The starting design is a helical minibinder of 77 residues, and the model cannot settle on how it sits against its target, a DUF3865 domain-containing protein from Actinomycetes. Every structure and effect described here is computed, with a prediction rather than an experiment deciding how each candidate fares.

Target sequence: MQSLDEFFSGLNAEVKATDCVDNDFFAAFRAQKLNVDDVQKFADQYYLYIRTFPQILAGLAHRVDNEEIRRELAKTIVSELGGGGEGGMGHYKMFKNSCEPLGIVVAKAGSIDYLPETTALVEGIRALFEKGSVEAALGGHYTIELSGLPMINSFYEGFRALPGSTVESMEYFYLHLLIEREHVEWIHAAVEQATGGPESRAEIKRGALLIAGLLGDFWGALHRELVLKPVGV

Starting binder: SEDDNEMTEENYELIEEAAEAVDTRDPEELEEVLELARKSKSRRLKRTVFKVFKDQGDMEVAMKIVDDERELILKSL

Backbone model:
């Protein structure tokens, strides 16, 4: 049987080979190719993903029987909702706050024309976490956290170059740069607890690659719309 | 490990040194605190030191901790 180290090394390699951890959209952010209007459109799509994630993760934690797994998921839920020493402000609200000095207004509900890929990502995570196997849901969560640091760093490089940006306004980004390794460690521990044999490992990998695909499609759509800009944009 | 983030006597000393360095603006004290935070494997300690500098109004120093973490991330990609 494959060792745990070999399993995780293989899982990491497969996820990192996808567009979810590095892609042309992230590269465009690092190269500062997006103006404020582009970033407004990005923020409208991205906010749905980050605003819904803590709620969806709480739904997964609710249905997990293994108390050790549930504890690791709870650490992430508390962190995302501001309980990690940041005074109770949810991280998605910090993102909204980082946008305000740039003149970017993140709509709370009902006014955004969501891309099909935005909806597919959010609904795909919801379906997996609420109705998928626990093993596959943990695999999907693993992908989300593993992709987090490259994503946050790329967005930080772009946001901090925009007029109106200050060090103080970039709290969403620098907080995640400080804490995201912990998020990876927590889900890694949960996945370890769920790894029993070949069948559980296959489910973890299936969930991980399912979400990697949805994230890759999401970033690809943002690149198409905001960087390549089809005719008429 | 994730559980080694409990506050230790060394961690309390580092926090106290950070607070003094902010008050005095002494470059040598600031660099010593940053080097100790940089050497630590405790992410909780790094976050705590960041918050001390941030809360005491020295955001430029606080961001050096973030920049160090960014470099580690970039090297791991």
């Amino acid at each position: 049987m494959q060792s745990l180290d070999e399993f995780f090394s293989g899982l990491n390699a497969e996820v990192k080979a996808t567009d979810c951890v590095d892609n042309d959209f992230f590269a465009a952010f690092r190269a500062q190719k997006l103006n404020v209007d582009d970033v407004q459109k990005f923020a409208d799509q991205y906010y749905l993903y980050i605003r819904t994630f803590p709620q969806i993760l709480a739904g997964l934690a609710h249905r997990v029987d293994n108390e050790e797994i549930r504890r690791e998921l709870a650490k992430t839920i508390v962190s995302e909702l501001g309980g990690g020493g940041e005074g109770g402000m949810g991280h998605y609200k910090m993102f909204k706050n980082s946008c305000e000095p740039l003149g970017i207004v993140v709509a709370k509900a009902g006014s955004i024309d969501y891309l099909p890929e935005t909806t597919a990502l959010v609904e795909g995570i919801r379906a997996l976490f609420e109705k998928g196997s626990v093993e596959a849901a943990l695999g999907g969560h693993y992908t989300i956290e593993l992709s987090g640091l490259p994503m946050i760093n790329s967005f930080y490089e772009g946001f901090r170059a925009l007029p109106g940006s200050t060090v103080e306004s970039m709290e969403y980004f620098y907080l995640h740069l400080l804490i995201e390794r912990e998020h990876v460690e927590w889900i890694h521990a949960a996945v370890e607890q769920a790894t029993g044999g070949p069948e559980s490992r296959a489910e973890i990998k299936r969930g991980a690659l399912l979400i990697a695909g949805l994230l890759g499609d999401f970033w690809g759509a943002l690149h198409r719309e905001l960087v390549l800009k089809p005719v008429g944009v | 490990s994730e559980d080694d983030n409990e506050m230790t006597e060394e961690n309390y000393e580092l926090i106290e040194e950070a607070a003094e360095a902010v008050d005095t603006r002494d470059p040598e004290e600031l660099e010593e605190v940053l080097e100790l935070a940089r050497k630590s494997k405790s992410r909780r300690l790094k976050r705590t030191v960041f918050k001390v500098f941030k809360d005491q109004g020295d955001m430029e120093v606080a961001m050096k901790i973030v920049d160090d973490e960014r470099e580690l991330i970039l090297k791991s990609l």

Mutated positions always belong to the binder, and each candidate is built on the running best and compared with it.

The first candidate changes E to L at position 2, I to D at position 65 and I to V at position 73. Predicted affinity falls. Burying a charge at 65 in helix 4 could be costly, but neither design docks convincingly, so no contact explains the result.

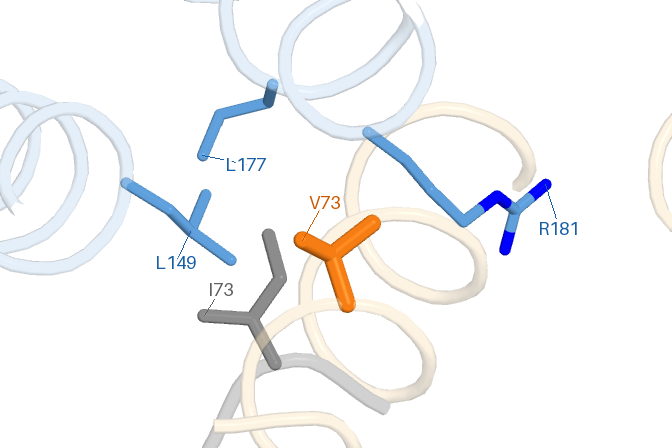
I73V near target L149, L177 and R181, with the old side chain gray, the new one orange and target residues blue. Here and below, any dashes link polar atoms that lie close in one sampled model; the text follows the consensus of the predictions, so the two can differ.

Changing R to K at position 43, in helix 3, leaves predicted affinity about level. The positive charge remains, the placement stays uncertain, and the starting design is kept.

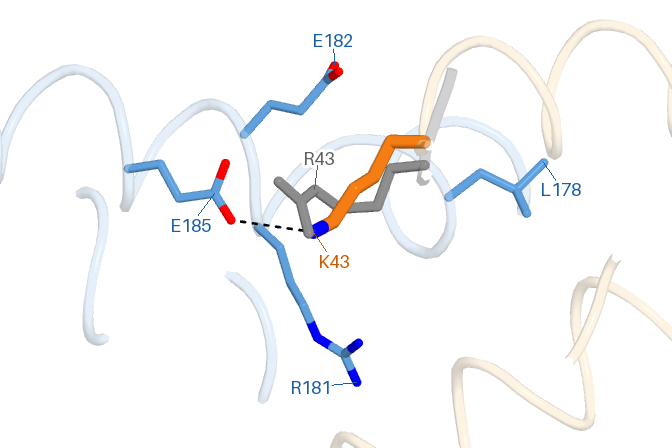
R43K with target L178, R181, E182 and E185.

Together, F to I at position 50 and I to M at position 65 are predicted to impair binding. Helix 3 loses an aromatic ring and helix 4 gains a flexible side chain, but there is no reliable interface from which to read a cause.

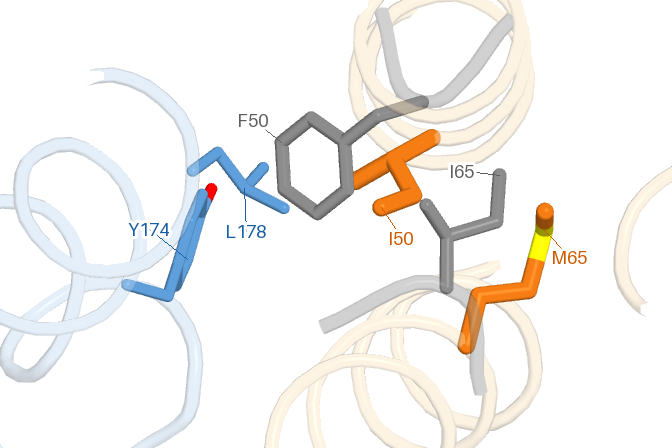
F50I and I65M with target Y174 and L178.

The next candidate combines K to S at position 51, R to V at position 70 and L to I at position 72. Predicted affinity drops. Two positive charges are removed, though with the pose still unresolved the cause is unclear.

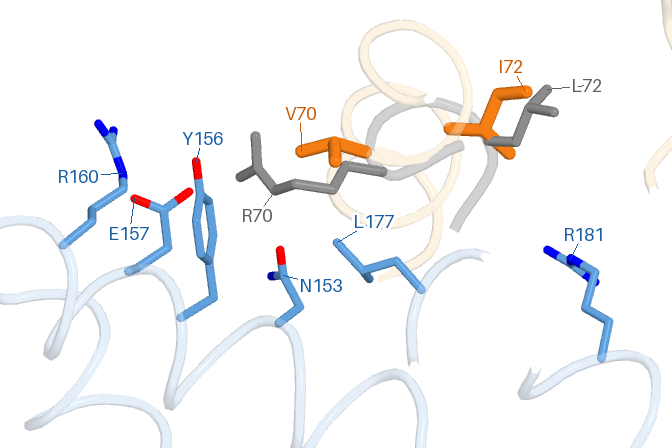
R70V and L72I with target N153, E157, L177 and R181.

Replacing R with F at position 43 is predicted to improve binding. A definite pose emerges, with the ring against target R181 and E182. Since lysine made little difference here, shedding the positive charge beside R181 may help, as may the ring's packing. This becomes the running best.

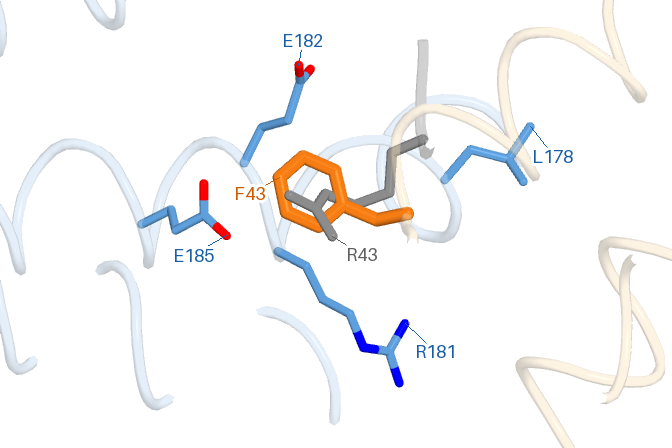
R43F with target L178, R181, E182 and E185.

At the binder's tip, L to W at position 77 is predicted to diminish binding. The leucine rested on target P150, whereas the tryptophan variant has no dependable pose. The larger ring may not fit this arrangement, and the leucine stays.

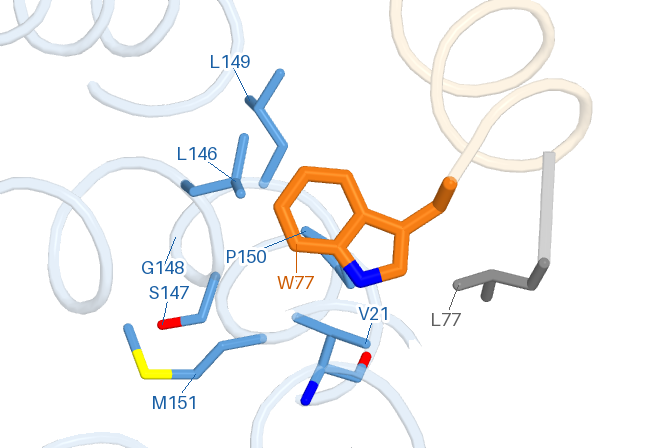
L77W near target V21, L146, L149 and P150, with the variant overlaid on the earlier design's pose.

Another candidate makes three mutations: F to S at position 43, M to E at position 63 and L to W at position 77. Predicted affinity rises sharply, and the binder shifts on the target. S43 gives up the ring's contact with target R181, touches I179 and hydrogen bonds to E182. Where M63 lay against target V167 and Y174, E63 both packs against Y174 and hydrogen bonds to it. W77 reaches beyond the leucine's P150 to target K16, V21, L146 and L149, a largely hydrophobic patch suited to a broad ring, and its backbone hydrogen bonds to K16.

These gains apparently outweigh the lost salt bridges from binder R44 and R47 to target E182. Tryptophan alone was unfavorable, so its value seems to depend on the accompanying mutations and the new pose. All three are carried forward.

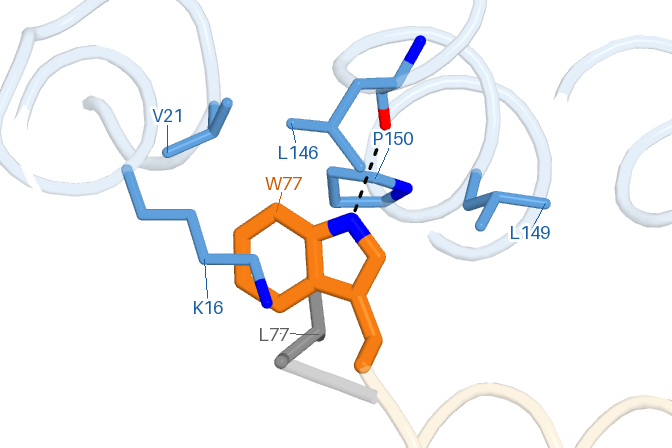
L77W with target K16, V21, L146, L149 and P150, with the old binder overlaid on the new pose.

Shortening I to V at position 65 lowers predicted affinity. Either side chain only grazes target L178, so the effect may be indirect. Binder S43 trades its hydrogen bond to target E182 for one to the L178 backbone and leaves I179, while binder K46 loses contact with L178.

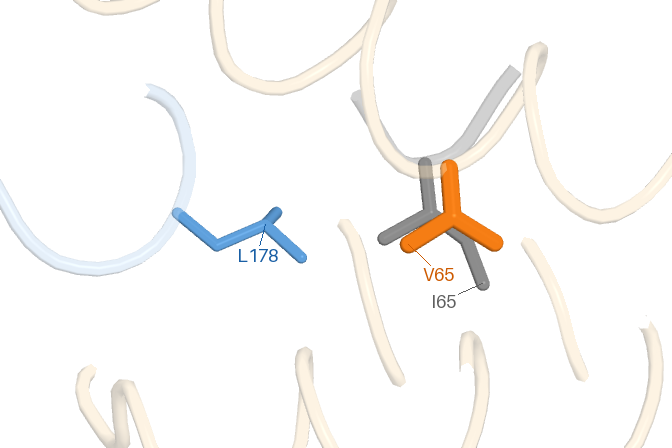
I65V with target L178.

Pairing E to I at position 63 with I to V at position 73 is predicted to impair binding. I63 touches target V167 and Y174 but cannot hydrogen bond to the tyrosine. The shorter V73 keeps target L149 but no longer reaches R181. Either loss could matter, and binder S43 and K46 also rearrange as in the previous candidate.

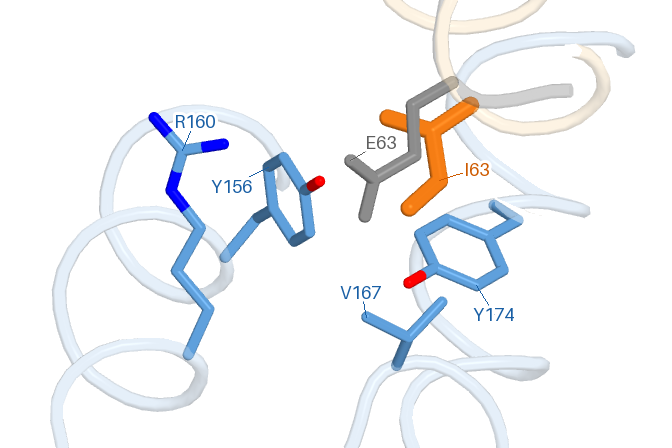
E63I with target Y156, R160, V167 and Y174.

With K to M at position 54 and L to N at position 72, predicted affinity falls steeply. Methionine keeps the lysine's contact with target V167 but forfeits the salt bridge to E171. The small, polar asparagine scarcely reaches target R181, against which the leucine packed. Charge pairing and packing are lost together, so their shares of the cost are unknown.

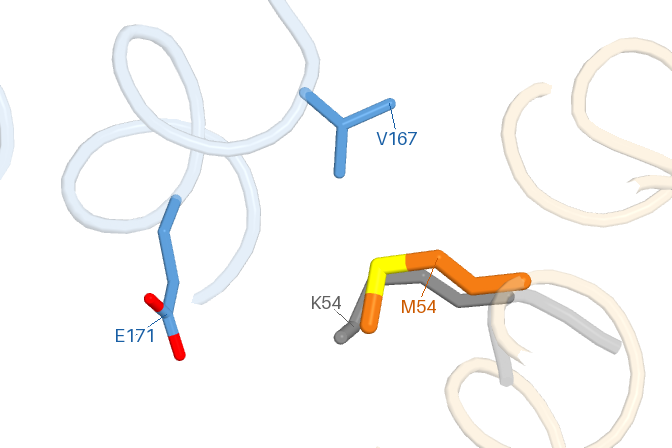
K54M with target V167 and E171.

Combining I to V at position 65 with I to L at position 73 is predicted to boost binding. V65 still just brushes target L178, and binder S43 and K46 change as they did with V65 alone. L73 retains the isoleucine's contacts with target L149 and R181 and adds E180, while neighboring binder L74 now meets L149. Because V65 alone lowered predicted affinity, the gain points to leucine, whose branch lies farther from the backbone and may fit this site better. The running best takes both mutations.

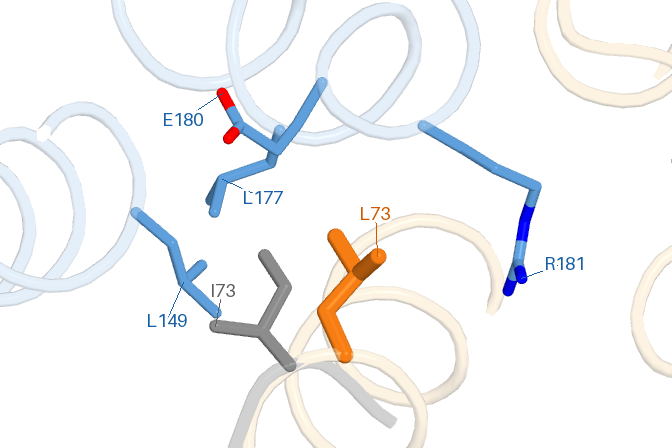
I73L with target L149, L177, E180 and R181.

The following candidate changes V to I at position 65, R to M at position 70 and W to L at position 77. Predicted affinity plunges, and the model can no longer place the binder reliably. R70 had formed a salt bridge with target E157 and a hydrogen bond with N153 while lying along Y156 and L177. Methionine can mimic only the packing. W77 had covered the hydrophobic patch and hydrogen bonded to the backbone of target L146, which a leucine side chain cannot do. These two losses are likelier causes than the peripheral change at 65.

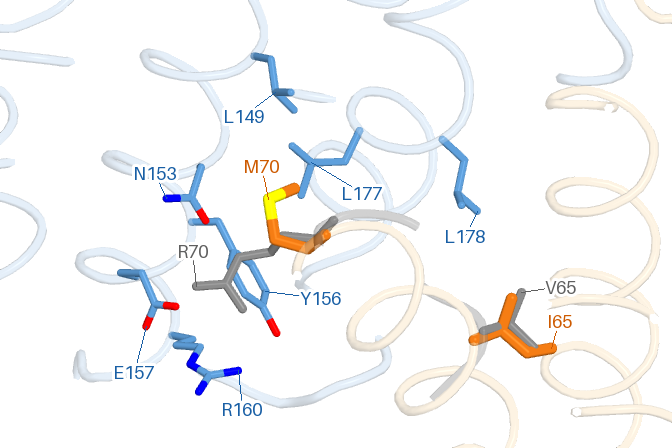
R70M and V65I with target N153, Y156, E157, L177 and L178.

Changing N to S at position 11 and K to N at position 51 has little effect on predicted affinity. Neither position, in helix 1 and helix 3 respectively, touches the target consistently before or after, which probably explains the tolerance. The running best stands.

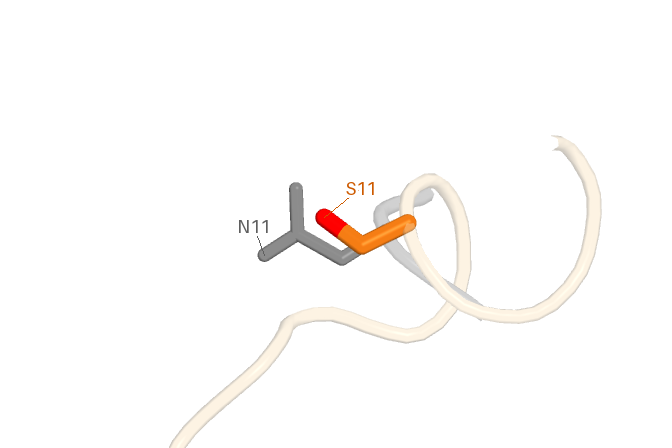
N11S, with no target residue near enough to draw.

Predicted affinity falls when K to E at position 41 accompanies L to K at position 73. Loop position 41 hardly meets target R181 with either charge. K73 still lies against target L149 and R181, but loses E180 and brings a positive charge close to the arginine. That repulsion is a plausible cause, although the two mutations are not separated.

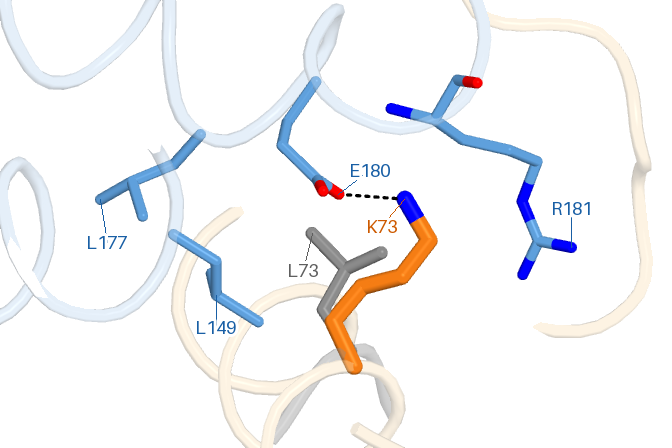
L73K with target L149, L177, E180 and R181.

Three mutations in helix 4, E to D at position 63, E to W at position 69 and R to A at position 70, are predicted to diminish binding greatly. The pose becomes uncertain. E69 had packed on target L178 and paired with R181, and tryptophan cannot form that salt bridge. Alanine removes the side chain that reached target N153 and E157, while aspartate may be too short to reach Y174. Any of these could contribute.

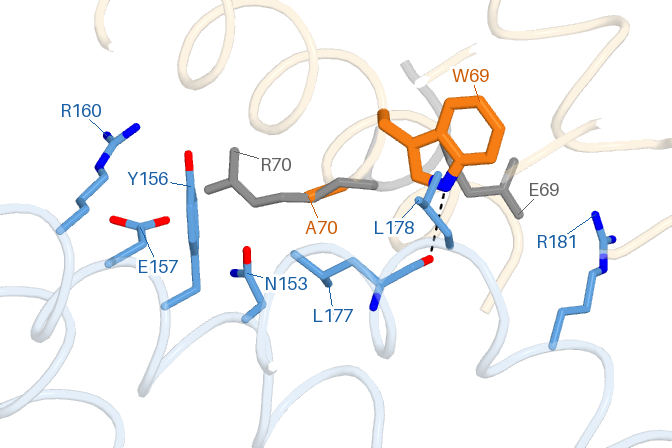
R70A and E69W with target N153, E157, L178 and R181.

Changing E to Y at position 63 and V to A at position 65 brings a large fall in predicted affinity. Again no trustworthy pose remains. A bulky ring may not fit where glutamate hydrogen bonded to target Y174. V65 only skimmed target L178, so any cost of alanine might lie in the binder's own packing.

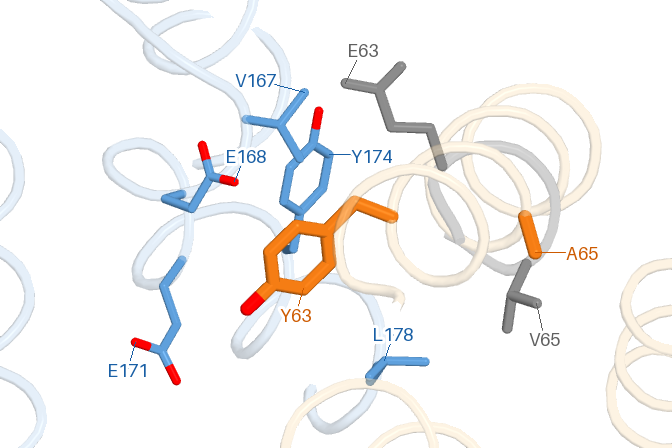
E63Y and V65A with target V167, E171, Y174 and L178.

The best design overall is the candidate that introduced V65 and L73, which also carries S43, E63 and W77. Its predicted affinity is far above that of the start, and its interface is modelled with confidence.

Final binder: SEDDNEMTEENYELIEEAAEAVDTRDPEELEEVLELARKSKSSRLKRTVFKVFKDQGDMEVAEKVVDDERELLLKSW

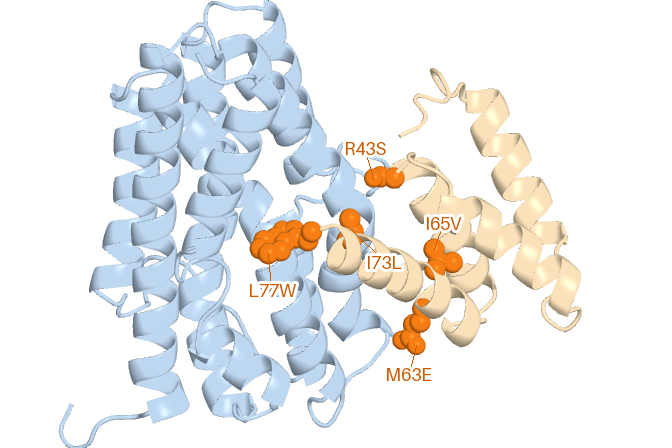
The final complex, with the target pale blue, the binder pale orange and side chains that differ from the start as orange spheres.

For this target, the predictions favor a binder that lays helices 3 and 4 along a hydrophobic strip and pairs with the charges at its edges. Binder F50, M59 and V66 gather around target Y174, with F50 and V66 also covering L178. Leucines at 73 and 74 meet target L149, and tryptophan at 77 covers the patch around V21, L146 and P150, an arrangement seen alongside S43 and E63.

Around this core, the favored design has a small hydrogen bond donor at 43 for the target L178 backbone, lysine at 54 for E171, glutamate at 63 for Y174, aspartate at 67 for Y156, glutamate at 69 for R181 and arginine at 70 for N153 and E157. Support for most of these comes from modelled contacts and combined mutations rather than isolated tests. The predictions argue against removing those salt bridges, shortening the side chains at 72, 73 or 77, replacing E63, or adding positive charge beside target R181.